Lecture Notes: Designing a Two-Helix Minibinder Against the eIF3c PCI Domain

The target was the PCI domain of eukaryotic translation initiation factor 3 subunit C from the yeast Debaryomyces hansenii. This subunit belongs to eIF3, a complex that helps start protein synthesis. The binder was a 64-residue minibinder.

Target sequence: FHMHINLELLECVFMTSSLLIEIPAMAAVSSSSKDSKRKASLKSFKSKLDFHERQYFTGPPESIKDHVVHSSIALQKGDWAKAYKLLSSIKIWKLIPDNEQLLSMMKKQLQVEGLRTYIFTYKSIYTKLSIAKLSAIFDIEKESVYSIIDKMIQPGDISGSIDESKSFVNFTTNDH
Starting binder sequence: EINEIVIRILSAMPALADLYRRLIASGGGEEEREFEEKKREFKRLLKELEEALERQDREEEEER

Predicted starting complex, target first:
Amino acid sequence: FHMHINLELLECVFMTSSLLIEIPAMAAVSSSSKDSKRKASLKSFKSKLDFHERQYFTGPPESIKDHVVHSSIALQKGDWAKAYKLLSSIKIWKLIPDNEQLLSMMKKQLQVEGLRTYIFTYKSIYTKLSIAKLSAIFDIEKESVYSIIDKMIQPGDISGSIDESKSFVNFTTNDH
Amino acid sequence: EINEIVIRILSAMPALADLYRRLIASGGGEEEREFEEKKREFKRLLKELEEALERQDREEEEER
Repeated sequence: FHMHINLELLECVFMTSSLLIEIPAMAAVSSSSKDSKRKASLKSFKSKLDFHERQYFTGPPESIKDHVVHSSIALQKGDWAKAYKLLSSIKIWKLIPDNEQLLSMMKKQLQVEGLRTYIFTYKSIYTKLSIAKLSAIFDIEKESVYSIIDKMIQPGDISGSIDESKSFVNFTTNDH
Repeated sequence: EINEIVIRILSAMPALADLYRRLIASGGGEEEREFEEKKREFKRLLKELEEALERQDREEEEER
């Protein structure tokens, strides 16, 4: 055992950041899974970030890699709680003093990115979703859920609308 | 400290994630320039974290 713990922490931070970026993006592209051009773009994310400048940065220990892989699988399904449980259980975080704020922030980001992933996945399956139900599933305040969804609709990331009572998001599956 | 640097890195993730999604959808252009700018900032923060960890490691060795 001769690896510097600081390289393991750096790798863990990098892989966690990559997970938060890639998983919602994969879900956003999944409705156009017949578009091989977009799929090819997703698998180059790590190379576009170009963080392989150190020979020690060849990959995390097997236990960290396993936790990150299983977390990514959970988040792909929108299961933020399982993803958080797996990521927060990685021992390397405990080496950071006063890590409670850090882990709380990571939890909140997994909740938000889990919500995005869920919406991207289910926008092609359901005609509407309850904002109150989404708030309960992802443990995000209803107003914040509304804001996140509105910011997904405004730039055209999803096709839909939120009703006047702010109770439901209605998806449109056609671009007529 | 290490804690604060990691918090800064994670705090930058929503903006970088949004740009990445837009870059994939658009295929380039202005989004690529914005993404490259945010990517440089992210790499700078990772470098800052690496340097802080190396300082911490040296201090622990000297205390032994």

Every structure and every binding outcome below was computed from modelled complexes of target and binder; nothing was measured.

The site was mostly nonpolar. Target helices supplied Leu9, Leu10, Val13, Phe14, Leu20, Ile21, Ala25, Val29, Leu49, Leu102 and Met105, and a loop supplied Ile96, Pro97 and Asp98. Charged target residues, among them Lys48, Arg116 and Asp157, lay around these. The binder met the site with two helices. In the starting model, helix 1 placed Ile2, Val6, Ile7, Ile9, Leu10, Met13, Leu16 and Tyr20 against the target, while helix 2 contributed Phe35, Lys39, Phe42, Leu46, Leu49 and Leu53. Two polar side chains reached target backbone: Asn3 to Pro97 and Asp98, and Lys39 to Lys48.

Each mutant below was built on the best design so far and compared with it.

Mutant 1. The substitutions were F42L and L53E, both on helix 2. Binder Phe42 had lain against target Ser17, Leu49 and Phe51. Leu53 had touched Asn6 and Leu9, and its backbone had hydrogen-bonded to Asn6. The binder bearing F42L and L53E was predicted to stick to the target far worse than the best design so far, which stayed unchanged. The model gave no reliable placement for either new side chain. A likely reason is that glutamate brought charge to a spot beside target Leu9, but the pair was never separated here.

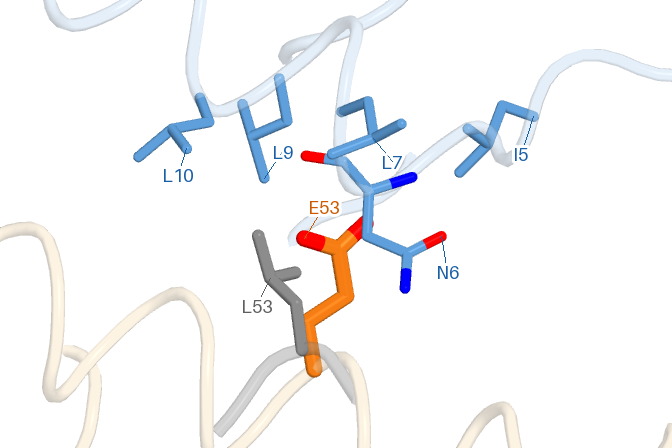
The L53E substitution laid onto the earlier design's pose, with the old side chain in gray, the new one in orange and target residues, including Asn6, Leu9 and Leu10, in blue. The close-ups each come from a single predicted structure, whose polar contacts are dashed; a bond that most other predictions lack is treated as absent in the text.

Mutant 2. The substitutions were I9L on helix 1 and F42I on helix 2. Ile9 had touched target Val13; Phe42 had the contacts described above. Assessed together, I9L and F42I gave a binder predicted to underperform the best design so far by a large margin, so neither was kept. Neither new residue could be placed with confidence. Both replacements were still nonpolar, so lost greasiness cannot be the explanation; the loss of the larger aromatic ring at position 42 may be part of it.

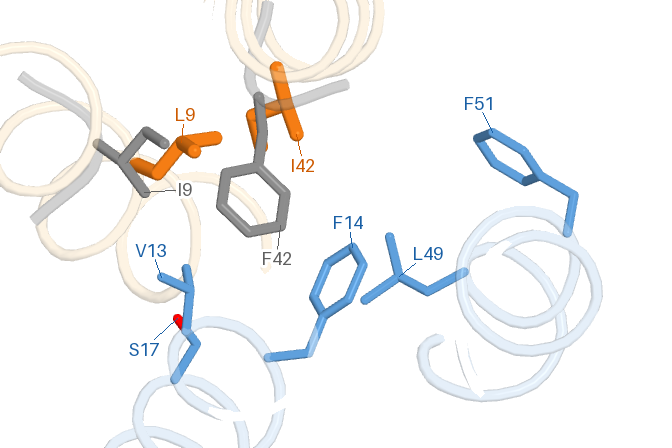
Close-up of F42I and I9L with target residues Val13, Phe14, Ser17, Leu49 and Phe51.

Mutant 3. The single substitution was I2N, near the start of helix 1. Ile2 had rested against Ile96 in a target loop. Binder with I2N: a far weaker hit than the best design so far, according to the prediction, and it was set aside. The asparagine had no dependable position in the model. The probable reason is polarity, since an amide side chain is a poor partner for the nonpolar Ile96.

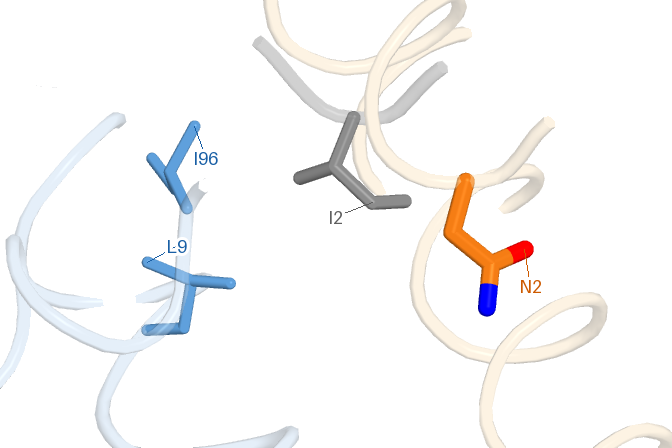
Close-up of I2N with target residues Leu9 and Ile96.

Mutant 4. The single substitution was F42S, which put a small hydroxyl side chain where Phe42 had met target Ser17, Leu49 and Phe51. For this variant, predicted affinity decreased sharply relative to the best design so far, which remained in place. The serine's position was too uncertain to read contacts from. Because nothing else changed, the predicted loss belongs to this position. Serine is probably too small and too polar to replace the ring beside Leu49 and Phe51.

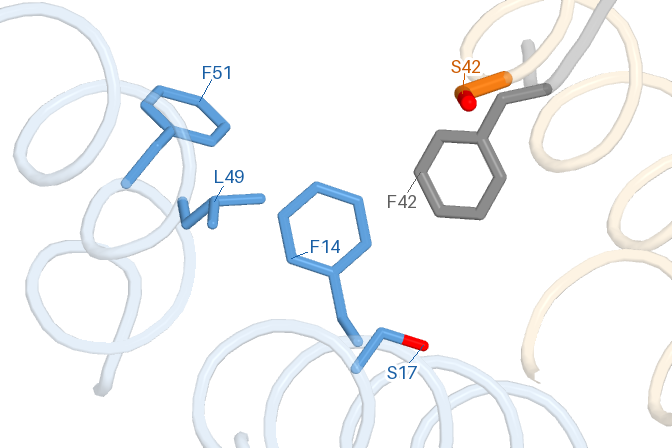
Close-up of F42S with target residues Phe14, Ser17, Leu49 and Phe51.

Mutant 5. Three substitutions on helix 1 came together: L10F, M13S and Y20M. Leu10 had touched target Leu102 and Met105, with its backbone hydrogen-bonded to Gln109. Met13 had covered Ser17, Leu20 and Ile21, and Tyr20 had met Ile21, Ala25 and Phe45. With L10F, M13S and Y20M on the binder, predicted binding was down versus the best design so far, which was retained. None of the three new side chains was placed reliably. M13S is one suspect, because serine offers little nonpolar surface to Leu20 and Ile21, but the set does not isolate it.

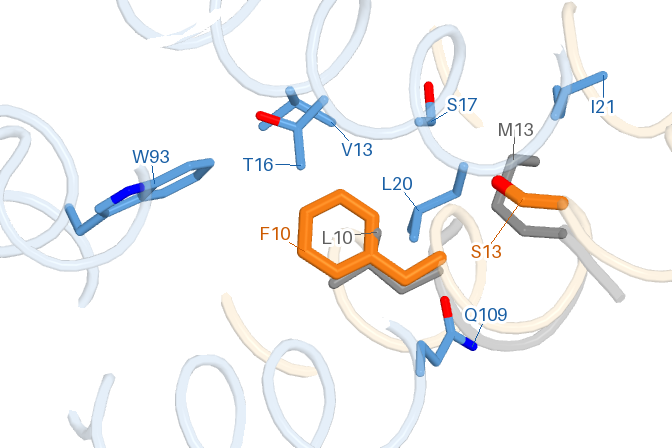
Close-up of L10F and M13S with target residues including Ser17, Leu20, Ile21, Trp93 and Gln109.

Mutant 6. The single substitution was L23Y, toward the end of helix 1. Leu23 had made only slight contact with target Lys48. The L23Y variant was predicted to bind the target better, and it became the best design so far. Tyr23 itself showed no lasting contact with the target in this model. Elsewhere, binder Pro14 gained a contact with Gln109. These contacts do not explain the gain.

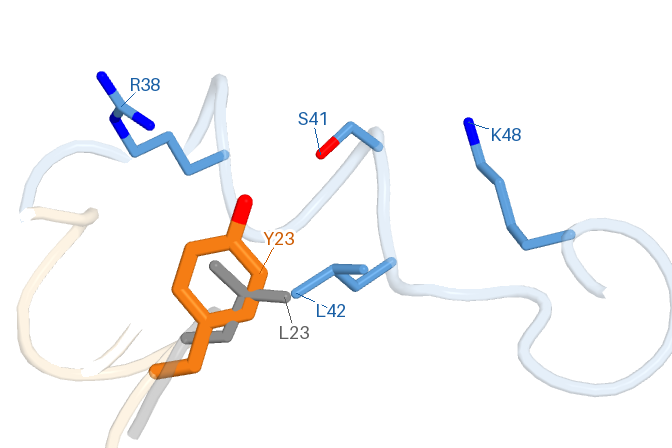
Close-up of L23Y with target residues Arg38, Ser41, Leu42 and Lys48.

Mutant 7. The substitutions were A25L at the end of helix 1 and L46M on helix 2. Ala25 had made no lasting contact with the target, while Leu46 had touched Phe51. The binder bearing A25L and L46M was predicted to stick to the target better than the best design so far, and both changes were carried forward. Leu25 now covered target Ala28 and Val29, and its backbone hydrogen-bonded to Arg38. Met46 reached Leu10, Val13 and Phe14. Binder Arg21 also gained a contact with Ala28 and a salt bridge to Asp157. Added nonpolar contact is a reasonable explanation, though credit cannot be divided between the two.

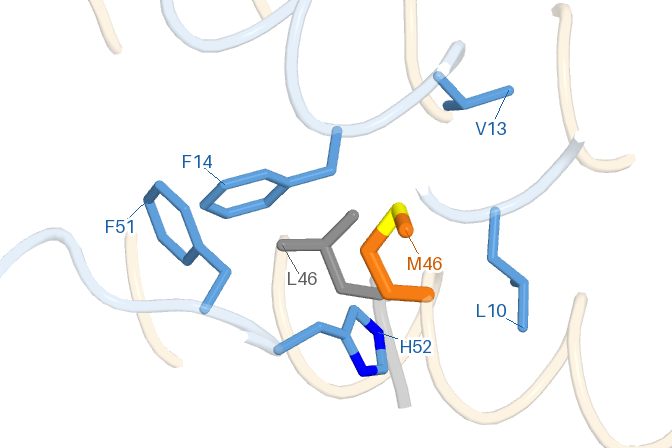
Close-up of L46M with target residues Leu10, Val13, Phe14, Phe51 and His52.

Mutant 8. The substitutions were R21H on helix 1, with F42N and K47M on helix 2. Arg21 had touched target Ala28 and Phe120 and paired with Asp157, despite the like charge of nearby Arg116. Phe42 had met Phe14 and Ser17; Lys47 had no lasting contact. Assessed as a trio, R21H, F42N and K47M gave a binder predicted to underperform the best design so far by far, and all three were dropped. No new side chain had a trustworthy position. Asparagine's polarity is a plausible contributor beside Phe14, but the blame cannot be assigned to one change.

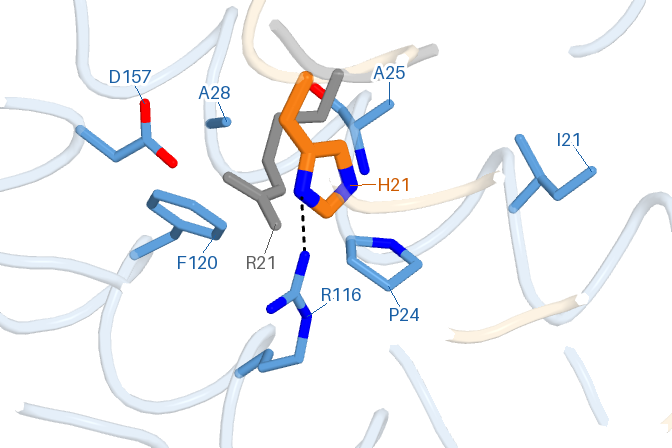
Close-up of R21H with target residues including Ala28, Arg116, Phe120 and Asp157.

Mutant 9. The single substitution was I2V on helix 1. In the current model, Ile2 had only grazed target Leu9 and Ile96. Binder with I2V: a hit predicted to be roughly comparable to the best design so far, which was not replaced. Val2 settled against Ile96, and Met46 gained Phe51. Three other contacts disappeared: Leu10 with Leu102, the Leu25 backbone hydrogen bond to Arg38, and the Glu50 hydrogen bond to Tyr56. Valine probably sufficed because it kept a nonpolar side chain facing Ile96, as asparagine had not.

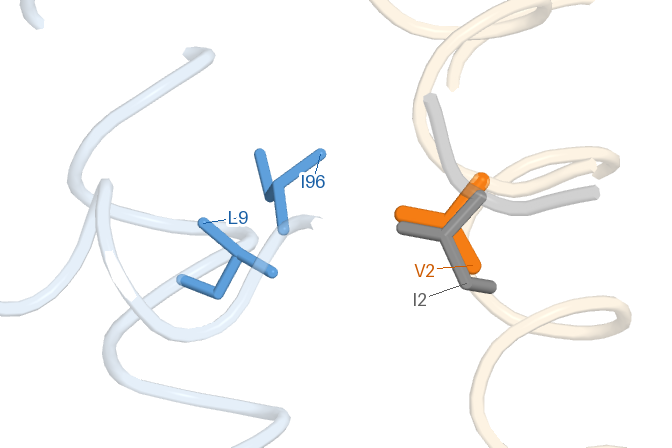
Close-up of I2V with target residues Leu9 and Ile96.

Mutant 10. The single substitution was L10F on helix 1. Leu10 had covered target Leu102 and Met105, with its backbone bonded to Gln109. For this variant, predicted affinity was about matched to the best design so far, which stayed as it was. Phe10 kept Met105 and the backbone bond, left Leu102, and met Thr16 and Trp93. Contacts from Glu50 to Tyr56 and from Asp57 to His2 were lost. The larger aromatic side chain apparently found enough nonpolar surface to compensate. L10F alone therefore did not reproduce the drop seen in mutant 5, although the background had changed.

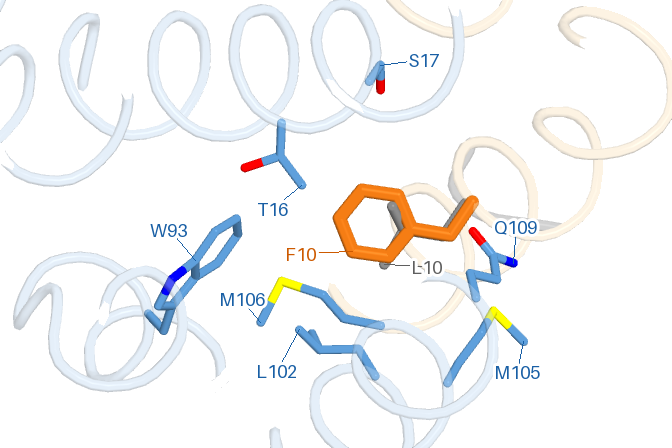
Close-up of L10F with target residues including Thr16, Trp93, Leu102, Met105 and Gln109.

Mutant 11. The substitutions were E1K, in the loop before helix 1, and L53R on helix 2. Glu1 had no lasting contact with the target; Leu53 had touched Asn6, Leu9 and Leu10. With E1K and L53R on the binder, predicted binding was about flat versus the best design so far, and neither was adopted. Lys1 still made no lasting contact, and Arg53 retained only Asn6. Asn3 lost its contact with Ile96, and Asp57 its hydrogen bond to Asn6. The contacts do not show what balanced these losses.

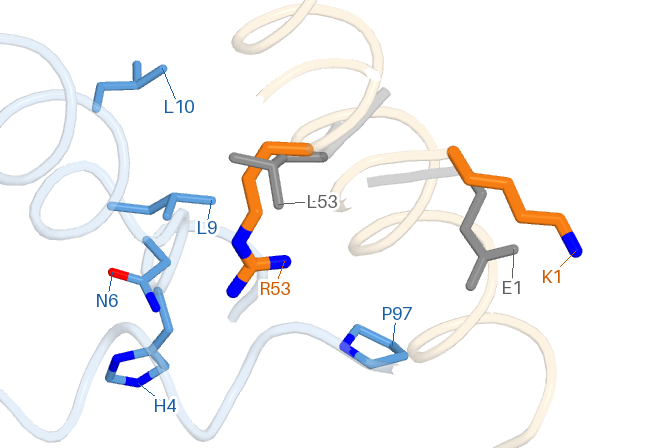
Close-up of L53R and E1K with target residues His4, Asn6, Leu9, Leu10 and Pro97.

Mutant 12. The substitutions were I9D and I24M, both on helix 1. Ile9 had touched target Val13, and Ile24 had covered Ala25, Val29 and Leu42. The I9D and I24M variant was predicted to bind the target far worse, so the best design so far stood. Asp9 formed a hydrogen bond to Ser17, while Met24 kept only light contact with Val29 and Leu42. Asn3 lost its bond to the Asp98 backbone, and Glu50 lost Tyr56. Placing a negative charge where a nonpolar side chain had met Val13 is the likelier cause, but the two changes were not tested apart.

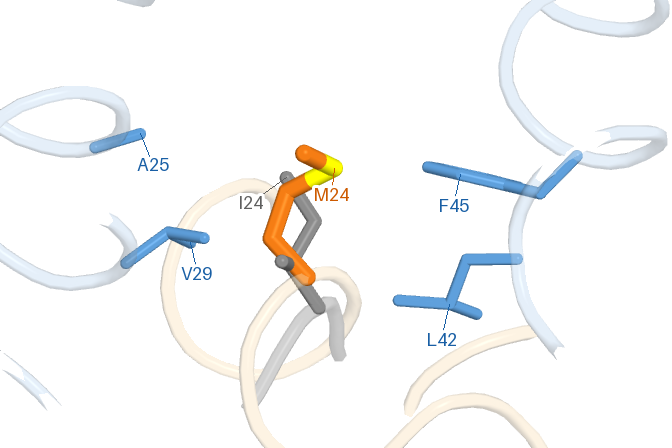
Close-up of I24M with target residues Ala25, Val29, Leu42 and Phe45.

Mutant 13. The single substitution was E50A on helix 2. Glu50 had touched target Leu10 and Tyr56 and hydrogen-bonded to Tyr56. The binder bearing E50A was predicted to stick to the target about as well as the best design so far, which was kept. Ala50 still met Leu10 but no longer Tyr56. Tyr20 gained a hydrogen bond to the Phe45 backbone, while Leu10 lost Leu102. The Tyr56 hydrogen bond therefore looked dispensable in the prediction.

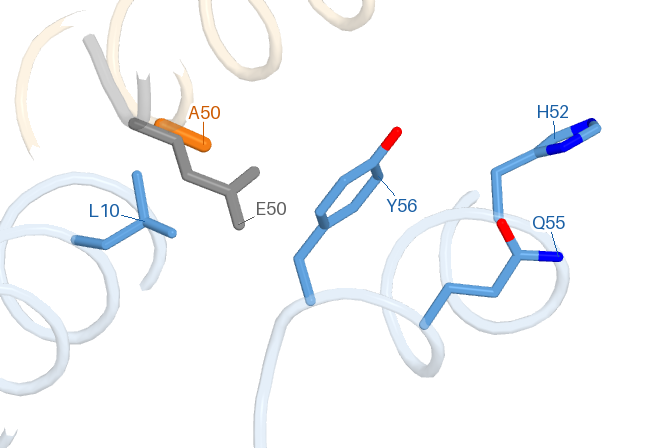
Close-up of E50A with target residues Leu10, His52, Gln55 and Tyr56.

Mutant 14. The substitutions were M13L on helix 1, with K43I and D57L on helix 2. Met13 had covered target Ser17, Leu20 and Ile21; Lys43 had touched Phe51; Asp57 had met His2 and hydrogen-bonded to Asn6. Assessed together, M13L, K43I and D57L gave a binder predicted to outperform the best design so far, and all three were carried forward. Leu13 kept the same three neighbors, Ile43 moved to Leu49, and Leu57 only brushed Asn6. Nonpolar Ile43 against Leu49 is a sensible match, but the gain cannot be credited to any one change.

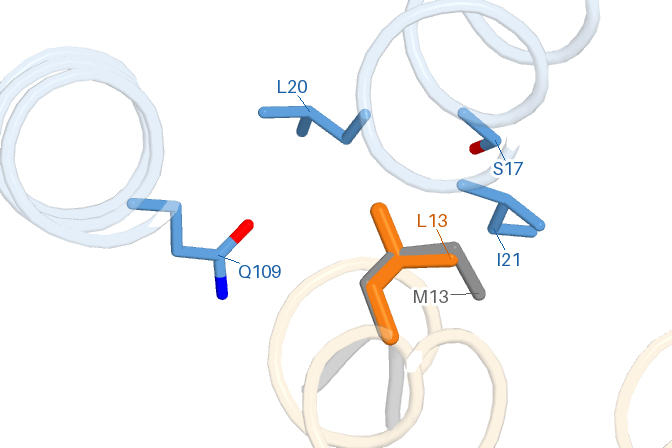
Close-up of M13L with target residues Ser17, Leu20, Ile21 and Gln109.

Mutant 15. The substitutions were L16F on helix 1, with E50I and L53D on helix 2. Leu16 had touched target Ile21 and Phe45, Glu50 had met Leu10 and Tyr56, and Leu53 had met Asn6 and Leu9 while its backbone bonded to Asn6. Binder with L16F, E50I and L53D: a weaker hit than the best design so far, by prediction, and none was kept. Phe16 held the same contacts, Ile50 kept only Leu10, and Asp53 kept only Asn6. Lys39 gained salt bridges to target Asp50 and Glu53, but Asn3, Leu10 and Ile24 each lost a contact. Aspartate's charge near Leu9 may have hurt, though the trio leaves this open.

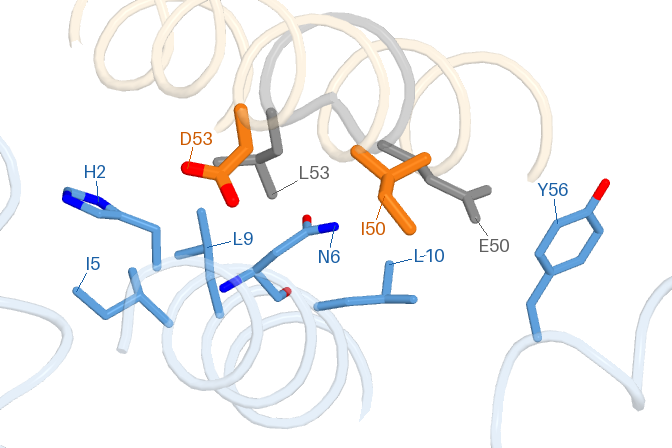
Close-up of L53D and E50I with target residues including Asn6, Leu9, Leu10 and Tyr56.

Mutant 16. The single substitution was I24L on helix 1. Ile24 had covered target Ala25 and Val29. For this variant, predicted affinity was about matched to the best design so far, which was not replaced. Leu24 met Val29 and Leu42, and its backbone hydrogen-bonded to Arg38. Tyr23 lost Lys48, and Phe42 lost Leu49. Leucine and isoleucine are equally nonpolar in character and similar in size, which probably explains the small effect.

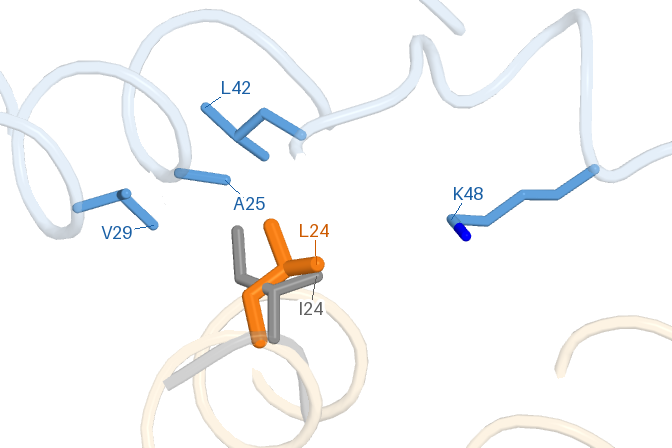
Close-up of I24L with target residues Ala25, Val29, Leu42 and Lys48.

The overall best was therefore mutant 14, which carried L23Y, A25L, L46M, M13L, K43I and D57L relative to the start. It was predicted to bind far better than the starting design.

Final binder sequence: EINEIVIRILSALPALADLYRRYILSGGGEEEREFEEKKREFIRLMKELEEALERQLREEEEER

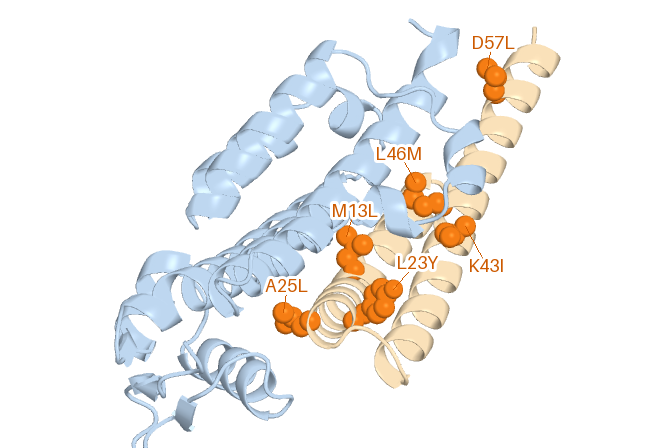
The whole final complex, with the target in pale blue, the binder in pale orange and the side chains that differ from the start as orange spheres.

What this target wants from a binder, as far as the predictions show, is two helices with well-matched nonpolar faces. Position 42 gave the most consistent signal: they favored phenylalanine, and every set containing leucine, isoleucine, serine or asparagine there fell far behind, although only serine was tested alone. Position 2 favored a nonpolar side chain facing Ile96; valine served and asparagine did not. Position 10 accepted leucine or phenylalanine, and position 24 accepted isoleucine or leucine. Isoleucine is the cautious choice at position 9, since both sets that changed it did far worse.

Tyrosine at position 23 was favored on its own evidence, though its contacts did not explain why. Leucine at 13 and 25, methionine at 46, isoleucine at 43 and leucine at 57 arrived in improved combinations, so their separate worth remains unknown. Position 50 tolerated alanine. Position 53 is less settled: leucine was retained, arginine was tolerated alongside E1K, and the acidic replacements appeared only in losing sets.

The predictions advise against putting small polar or acidic side chains where the binder meets the target's nonpolar residues. Polar groups have a place at the edges: in the final model, Asn3 and Lys39 bonded to target backbone and Arg21 paired with Asp157. Asn3 and Lys39 were never varied, so keeping them is a precaution, not a tested rule.